The target was a Peptidase S24/S26A/S26B/S26C domain-containing protein from a Chloroflexota bacterium.

Target sequence: MLLPLMNAVGAFSWNSELPSGRNPFWIRDEALAGVGLHAGDAVSVDTRAEVRDGDLVVVEIELDGDSVRTARRYFTAGDRVRLEGAGEGVEPLDLAADSVMVMGVIAARLRFRAADDPPVEEPL

Starting nanobody, numbered sequentially: QLQLVESGGGLVQAGGSMRLSCAASRNIDDLLFGWHRQAPGKQRELVAKIYDDKTNYADSVKGRFTISRDNTKNTVYLQMNSLKVEDTAVYYCAANALDSYERYWGQGTQVTVSS

Modelled complex:
């Protein structure tokens, strides 16, 4: 059972139970399957964390005129950003740093309990 | 529901400056905001976006336009400097949450840059 998705301006009914600055994000692809994050999994995103090389991040990037939001492992080199998957067959992206918006660092996975209980953060 | 109201558009001479505002009907702390524009006969394009203190700009406006926000006024701004005739368009404010591609749009405000 999937929790209701937050609409454009709404909030999750239980997001006040997460630490300050943490927001849920649902994984929508298999780019991070190698670290156990699969489509349909939920993570807790720390929107206040300073990103460091090797962090798992949620990013919004511009590809071919479209905005794409995805989760990747983050690396920098000068004015370039390298976004890697975790697992075989996931092609890395090499982008200009000013075309990548890091929305936050993935800090935990979320485990859902009974329908009315808040989720629990668990280590990645 | 979120309602967005743009203001500040109008006629300006090339080389001039103009500031657009986007007032939101509720708190905006957790929202991603974007300014988009659509010139006659062209597809709508992203101009600038802001999330928290992070910003991105289209190449065509880098160095000339600045997006900013004032969360105490629930308002996002677009400061446009060194305006060119090709900046003429209807400018739209848009907002959505971190895990949502569903966007709320304002009605748009016309910016006309005359030579």
């Amino acid at each position: 059972m999937l929790l209701p998705l937050m609409n454009a301006v709404g909030a999750f009914s239980w997001n006040s139970e997460l630490p300050s600055g943490r927001n849920p994000f649902w994984i929508r692809d298999e780019a991070l399957a190698g670290v156990g994050l699969h489509a349909g999994d939920a993570v807790s995103v720390d929107t206040r964390a300073e990103v460091r090389d090797g962090d798992l991040v949620v990013v919004e990037i511009e590809l071919d005129g479209d905005s794409v939001r995805t989760a990747r492992r983050y690396f920098t080199a000068g004015d370039r950003v390298r976004l890697e998957g975790a697992g075989e067959g996931v092609e890395p992206l090499d982008l200009a740093a000013d075309s990548v918006m890091v929305m936050g660092v993935i800090a935990a996975r979320l485990r859902f309990r009974a329908a009315d209980d808040p989720p629990v953060e668990e280590p990645l | 529901q979120l309602q967005l109201v743009e203001s500040g558009g109008g006629l300006v001479q090339a080389g001039g400056s103009m500031r657009l505002s986007c007032a939101a009907s509720r708190n905006i702390d957790d929202l991603l905001f974007g300014w988009h524009r659509q010139a006659p006969g062209k597809q709508r394009e992203l101009v600038a976006k802001i999330y928290d203190d992070k910003t991105n700009y289209a190449d065509s406006v880098k160095g000339r336009f600045t997006i900013s926000r004032d969360n105490t006024k629930n308002t996002v701004y677009l400061q446009m400097n060194s305006l060119k005739v090709e900046d003429t368009a209807v400018y739209y404010c848009a907002a959505n949450a971190l895990d949502s591609y569903e966007r709320y749009w304002g009605q748009g405000t016309q910016v006309t840059v005359s030579s």

None of these binders was made or assayed, so every structure and binding effect is a prediction.

## Mutant 1: K54R

Binder K54, in CDR2, lay against target M101 and V102. In the K54R variant, predicted recognition of the target was essentially intact. The arginine hydrogen-bonded to the backbone of target T47 and A49, apparently an even trade. The starting design remained the current lead.

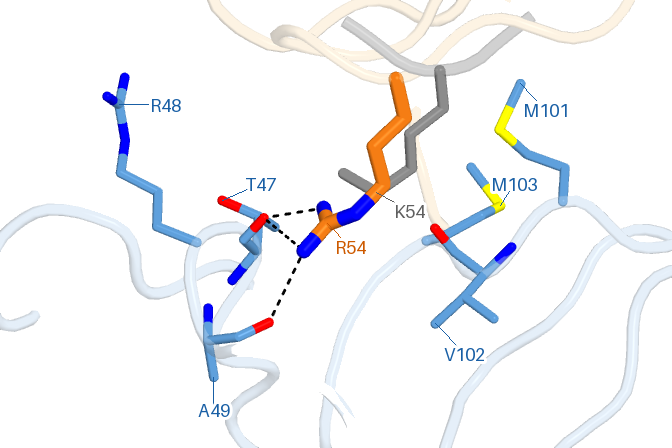
K54R near target T47, A49, M101 and V102, with the old side chain gray, the new one orange and target residues blue. In every panel, a dashed line is a polar contact in that particular model; a bond that most other predictions lack is treated as absent in the text.

## Mutant 2: L31Q/E102L

Binder L31, in CDR1, grazed target V9, and E102, in CDR3, grazed target A8. Following L31Q/E102L, modelled binding was about the same. Neither new residue held a lasting contact, suggesting that both positions were peripheral, and neither swap was kept.

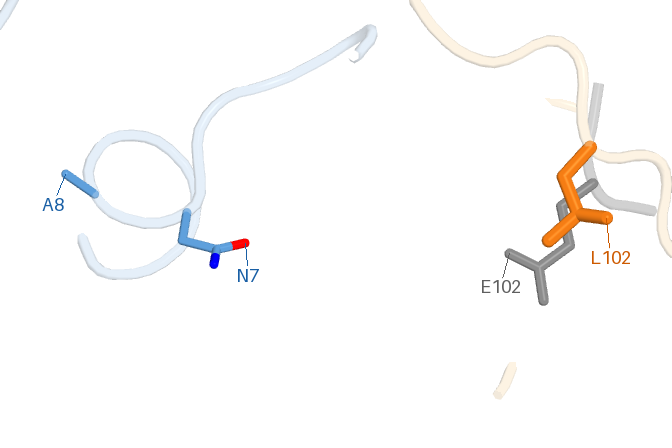
E102L beside target N7 and A8.

## Mutant 3: S100Y/Y101G

In CDR3, binder S100 and Y101 both hydrogen-bonded with target R69, and the tyrosine also rested against it. This variant's estimated affinity was lower than the current lead's. No reliable pose emerged, leaving the cause uncertain.

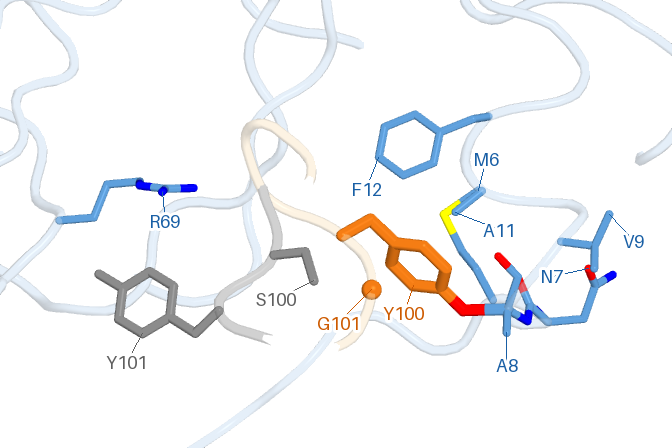
S100Y/Y101G near target A8, V9, F12 and R69.

## Mutant 4: L32Y/N56I

Binder L32 touched target M103, while N56 met target M101 and hydrogen-bonded to the target backbone at D98. Carrying L32Y/N56I, the binder was predicted to be severely impaired. It could not be placed with confidence, though isoleucine's side chain cannot supply asparagine's hydrogen bond.

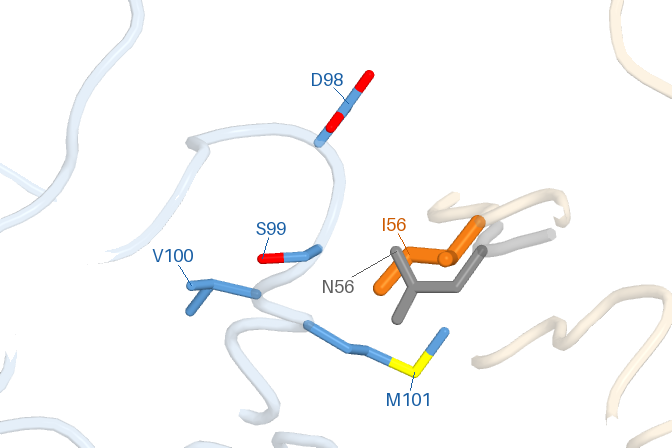
N56I beside target D98, S99 and M101.

## Mutant 5: K54V/D99Y

Binder K54 contacted target M101 and V102; binder D99 lay against target F25 and W26 and formed a salt bridge with R28. In the K54V/D99Y variant, computed recognition was poorer. Without a dependable pose, neither swap could be singled out.

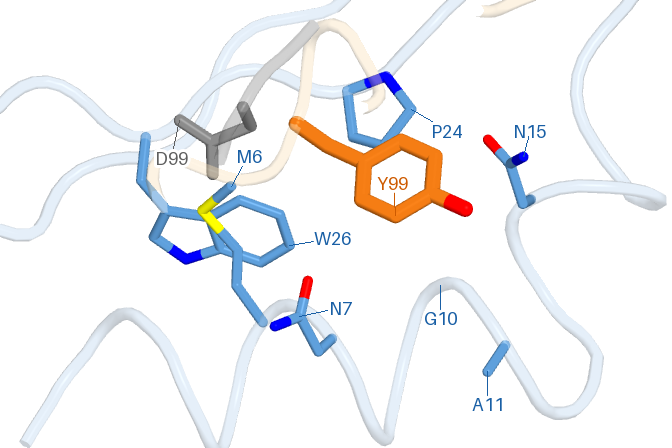
D99Y near target A11, P24 and W26.

## Mutant 6: I50V/K54R

Binder I50 only brushed target M101, on which binder K54 rested. Following I50V/K54R, predicted binding was reduced, and the pose was uncertain. K54R alone had been neutral, so the valine or the pairing was presumably responsible.

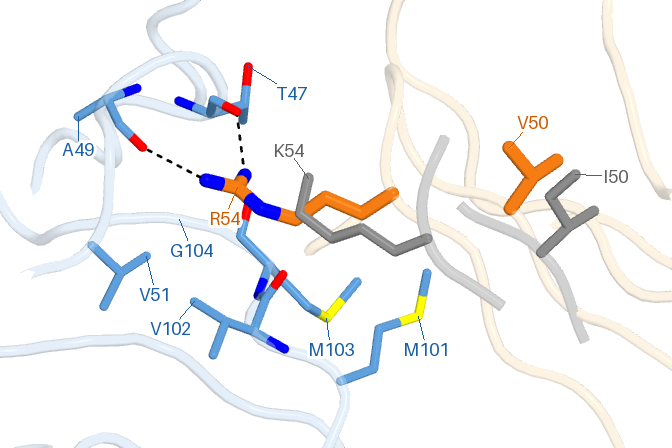
I50V/K54R near target T47, M101 and V102.

## Mutant 7: N96S

Binder N96, in CDR3, made only marginal contact with target A8 and R69. The N96S variant's estimated affinity was far higher, and it became the current lead. The serine hydrogen-bonded to target R69, and binder L98 gained contact with target V58. A smaller polar side chain probably let the loop settle against the arginine, outweighing the loss of binder R26's contacts with target V9.

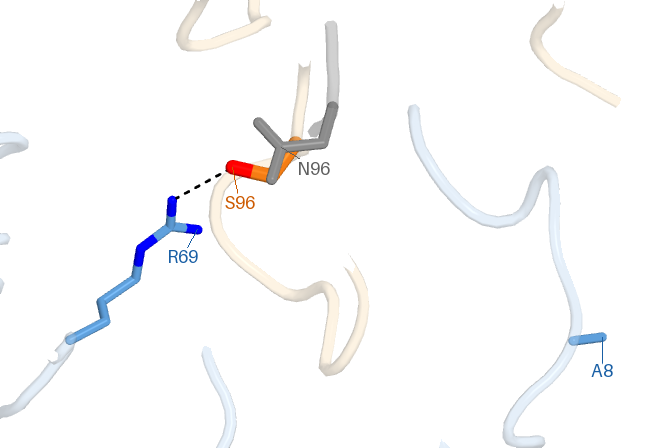
N96S with target A8 and R69.

## Mutant 8: K54R/D99S

Binder K54 now touched only target M101. Binder D99 lay against target F25 and W26, with a main-chain hydrogen bond to R28 but no remaining salt bridge. Carrying K54R/D99S, the binder improved in modelled binding and became the current lead.

Binder R54 kept the M101 contact and hydrogen-bonded to the backbone of target T47 and V102, while binder S99 nestled against target P24 and W26. Arginine's several donors, serine's compactness or both may have helped.

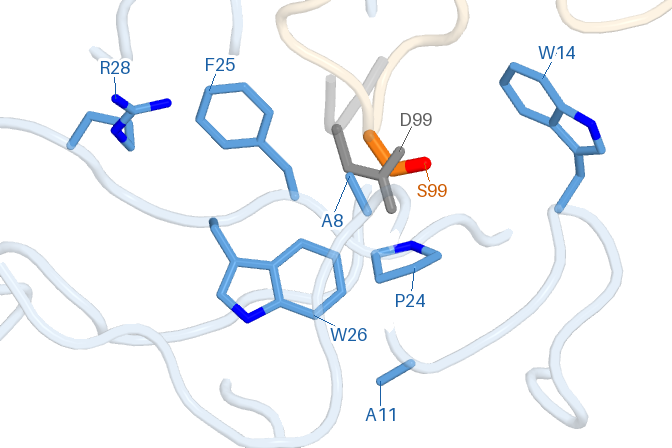
D99S among target P24, F25, W26 and R28.

## Mutant 9: L98V/S99F

Binder L98 filled a largely hydrophobic patch of target N23, F25, V45, V58 and M103, and binder S99 touched target P24 and W26. In the L98V/S99F variant, predicted recognition was much poorer. Of that patch, valine reached only V45 and M103, while phenylalanine traded target W26 for V9. The ring may have been too bulky, but this mutant did not separate the swaps.

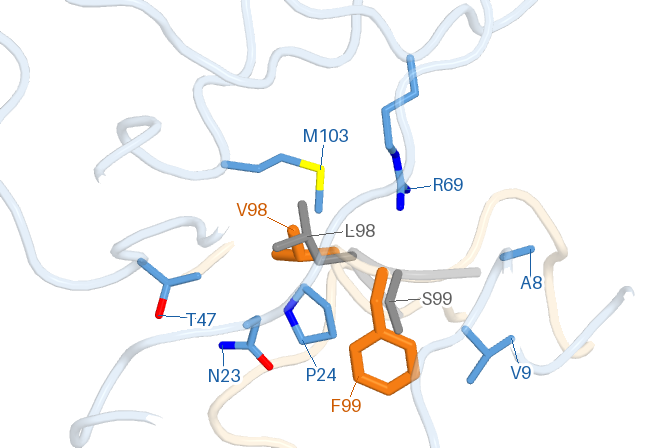
L98V/S99F near target V9, P24, R69 and M103.

## Mutant 10: L98E

Binder L98 sat among target F25, V45, V58 and M103. Following L98E, computed binding was sharply reduced. The glutamate left target V45, V58 and M103 and formed salt bridges with R28 and R69. Those charge pairs apparently could not repay the lost hydrophobic burial.

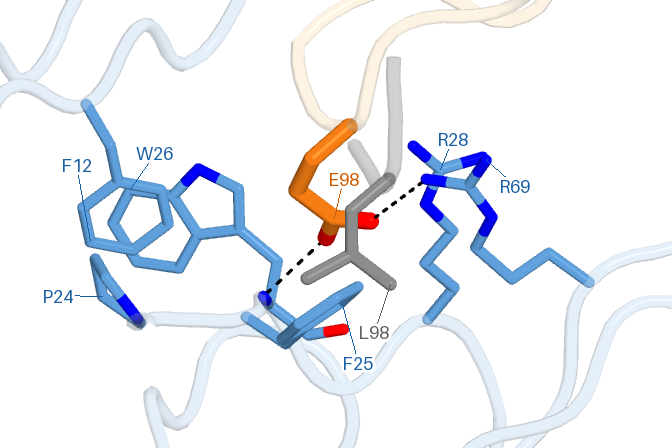
L98E near target F25, R28 and R69, with the old binder laid onto the new pose.

## Mutant 11: I50V

Binder I50 skimmed target M101. The I50V variant's estimated affinity was close to the current lead's, and the swap was not kept. Valine was equally peripheral, so the contacts did not explain why I50V/K54R had fared poorly in the starting design.

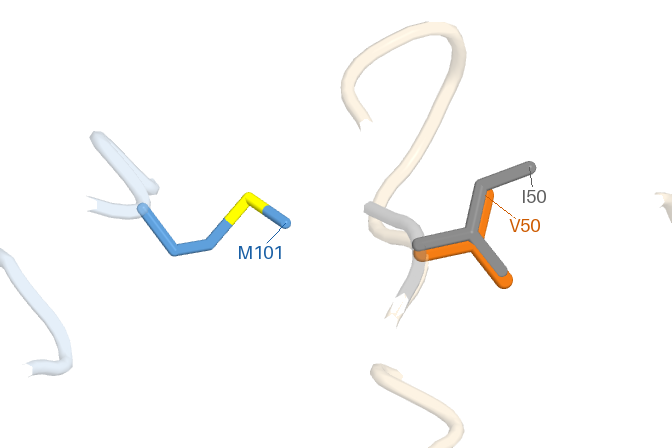
I50V beside target M101.

## Mutant 12: L32Y/N56Q

Binder L32 touched target M103, and binder N56 hydrogen-bonded to the backbone of target D98 and M101. Carrying L32Y/N56Q, the binder was expected to bind far more weakly. Tyrosine spread across target E60, M101 and M103, glutamine bonded to the target backbone at D98 and S99, and binder Y51 and R54 lost their hold on M101. Larger residues may have crowded this surface. Both mutants containing L32Y did badly, but both also replaced N56.

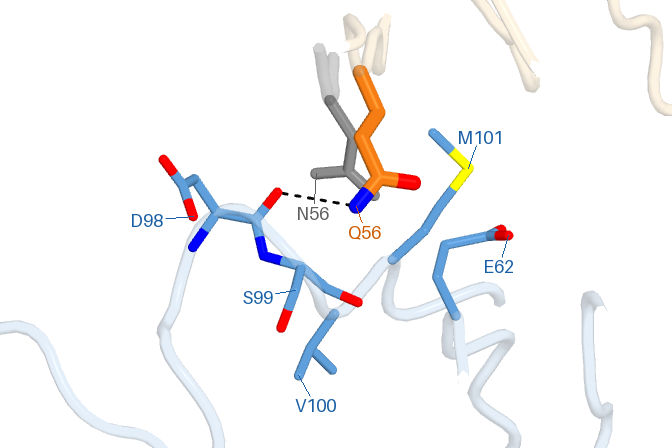
N56Q near target D98, S99 and M101.

## Mutant 13: D52Y/Y101R

Binder D52 scarcely reached target T47, while binder Y101 lay against target F25 and R28 and bonded to the W26 backbone. In the D52Y/Y101R variant, predicted recognition was better, making it the current lead.

Binder Y52 hydrogen-bonded to target T47 and covered T47 and R48. Binder R101 rested against target R28 despite their like charges, and the binder's backbone at 99 and 100 gained hydrogen bonds to R28. The added CDR2 surface, the resettled CDR3 or both could account for the gain.

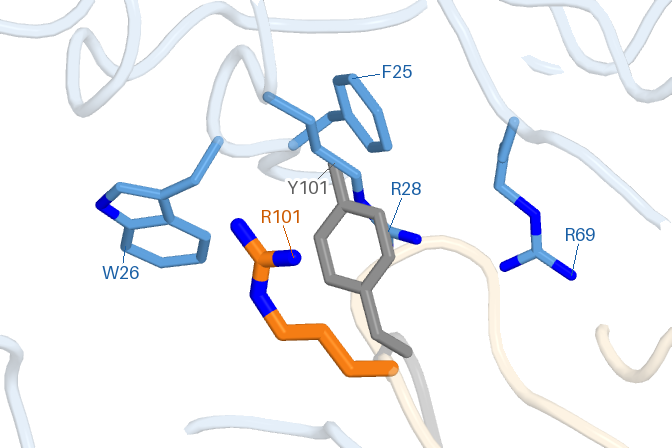
Y101R near target F25, W26 and R28.

## Mutant 14: A97D

Binder A97 hydrogen-bonded to target R69 through its main chain. Following A97D, modelled binding was practically unaltered, and the swap was not kept. The bond persisted, probably because it needed no particular side chain.

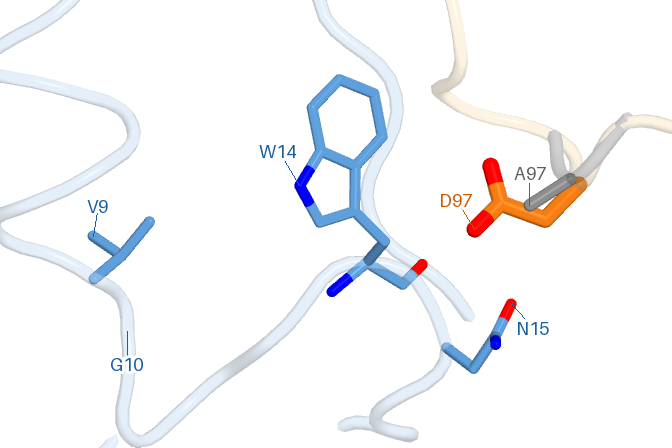
A97D near target V9, G10, W14 and N15.

## Mutant 15: L98V

Binder L98 contacted target N23, F25, V45 and M103. The L98V variant's estimated affinity was close to the current lead's, so leucine stayed. Valine touched target N23, T47 and M103 and kept the main-chain bond to R69. A smaller hydrophobe seemed sufficient, which pointed to S99F as the problem in mutant 9, although the background differed.

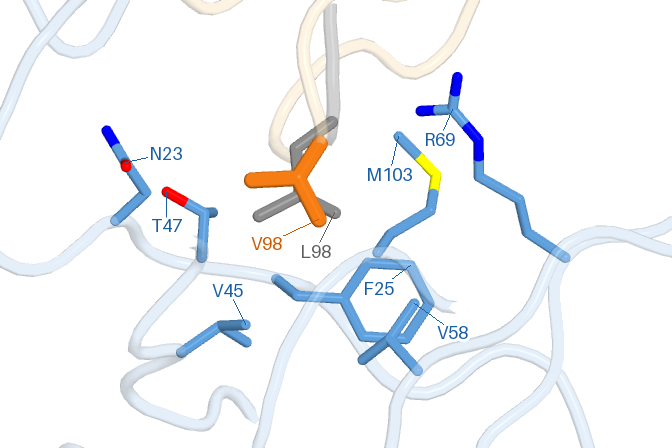
L98V among target N23, F25, V45, T47 and M103.

## Mutant 16: L98T/R101A

Binder L98 occupied the hydrophobic patch, and binder R101 leaned on target R28. Carrying L98T/R101A, the binder was impaired in predicted binding. Threonine retained only target N23 from the patch, and alanine lay against target R69. Since the similarly sized valine was tolerated, threonine's polarity was a plausible cause, as was the loss of arginine.

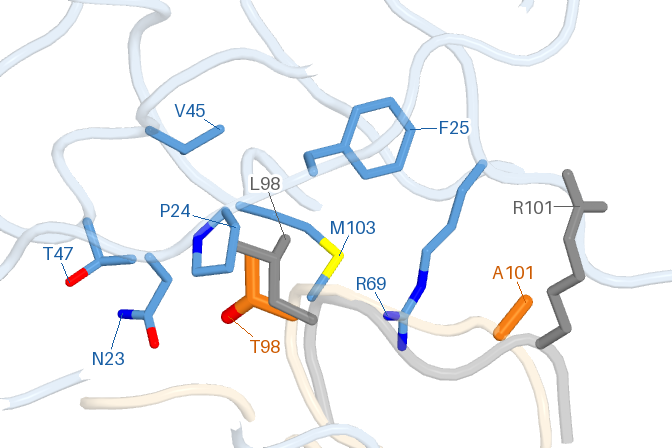
L98T/R101A near target N23, V45, R69 and M103.

## Mutant 17: Y51V/S99K

Binder Y51 spanned target T47, M101 and M103, and binder S99 engaged target P24, W26 and R28. In the Y51V/S99K variant, computed recognition was far poorer. The binder shifted, valine retained only target M101, and lysine made little contact. Either the missing ring or the long, charged side chain could have unseated it.

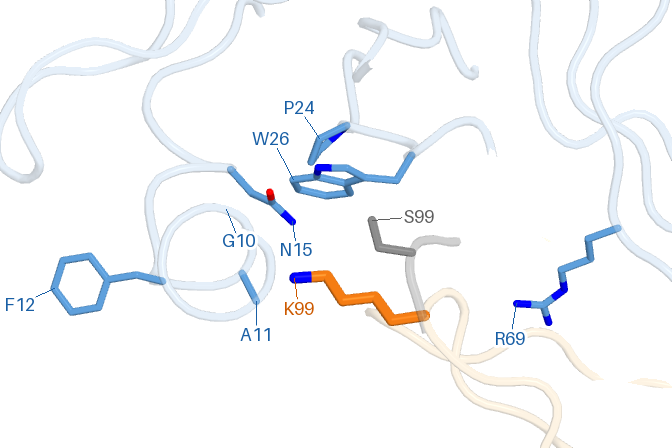
S99K near target G10, A11, P24, W26 and R69.

## Mutant 18: Y51F/E102D

Binder Y51 covered target T47, M101 and M103, whereas E102 had no stable partner. Following Y51F/E102D, predicted binding was about the same, and neither swap was kept. Phenylalanine covered the same residues, suggesting that the ring mattered more than its hydroxyl.

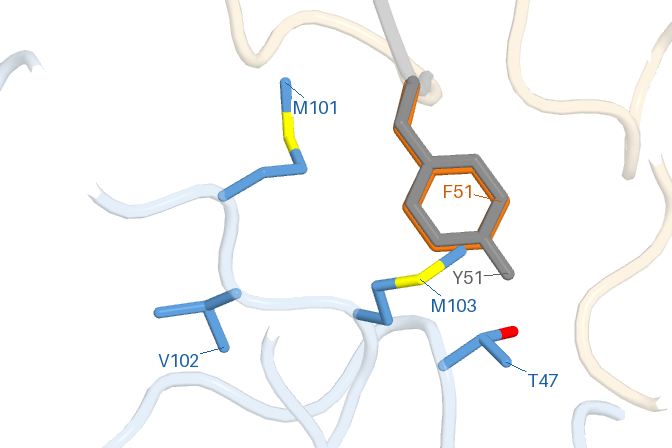
Y51F beside target T47, M101 and M103.

## Mutant 19: S99P

Binder S99 touched target W26 and hydrogen-bonded to the P24 backbone and, through its own main chain, to R28. The S99P variant's estimated affinity was far below the current lead's. Proline contacted target A11, W14, P24, F25 and W26 but made neither bond, and binder Y52 lost its bond to target T47. The rigid ring probably reshaped CDR3 enough to disturb the seating of CDR2.

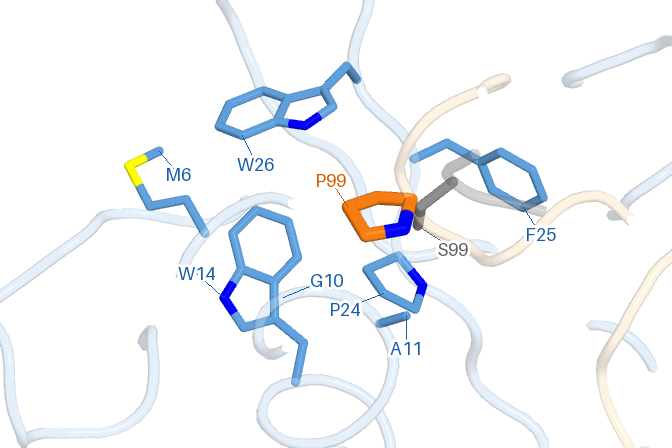
S99P among target A11, W14, P24, F25 and W26.

## What the predictions favored

The best design was mutant 13, which carried D52Y/K54R/N96S/D99S/Y101R and was predicted to bind far better than the start.

Final sequence: QLQLVESGGGLVQAGGSMRLSCAASRNIDDLLFGWHRQAPGKQRELVAKIYYDRTNYADSVKGRFTISRDNTKNTVYLQMNSLKVEDTAVYYCAASALSSRERYWGQGTQVTVSS

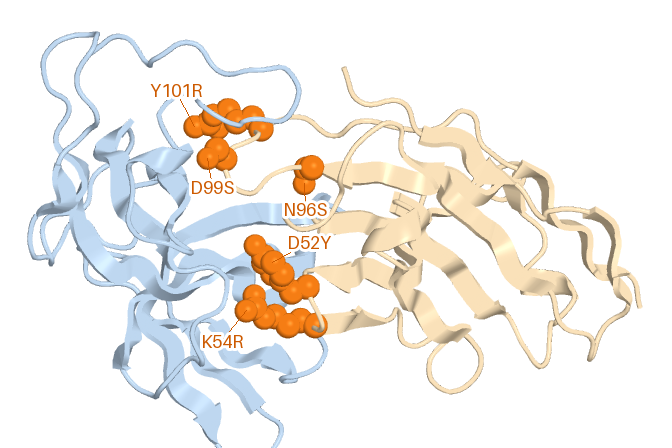
The final complex, with the target pale blue, the binder pale orange and side chains differing from the start as orange spheres.

Around target T47, M101 and M103, the predictions favored nonpolar cover edged by hydrogen bonds. The binder supplied this with L32, an aromatic ring at 51, tyrosine at 52, and R54 and N56 reaching the target backbone. Y52 and R54 each arrived with another swap, so their separate worth remained unknown. Salt bridges from binder K49, K62 and R103 to the target's acidic E60, E62 and D98 were present but never probed.

In CDR3, the clearest preference was for serine at 96, bonding to target R69. The predictions also favored leucine or valine at 98 and a small polar residue at 99, with the loop's backbone bonding to target R28 and R69. Arginine was accommodated at 101, and binder positions 97 and 102 tolerated the swaps tried.

The predictions argued against glutamate at binder position 98 and proline at 99. Less directly, paired swaps cautioned against threonine at 98, bulky residues at 99, losing the ring at 51, S100Y/Y101G, and replacing L32 and N56 together.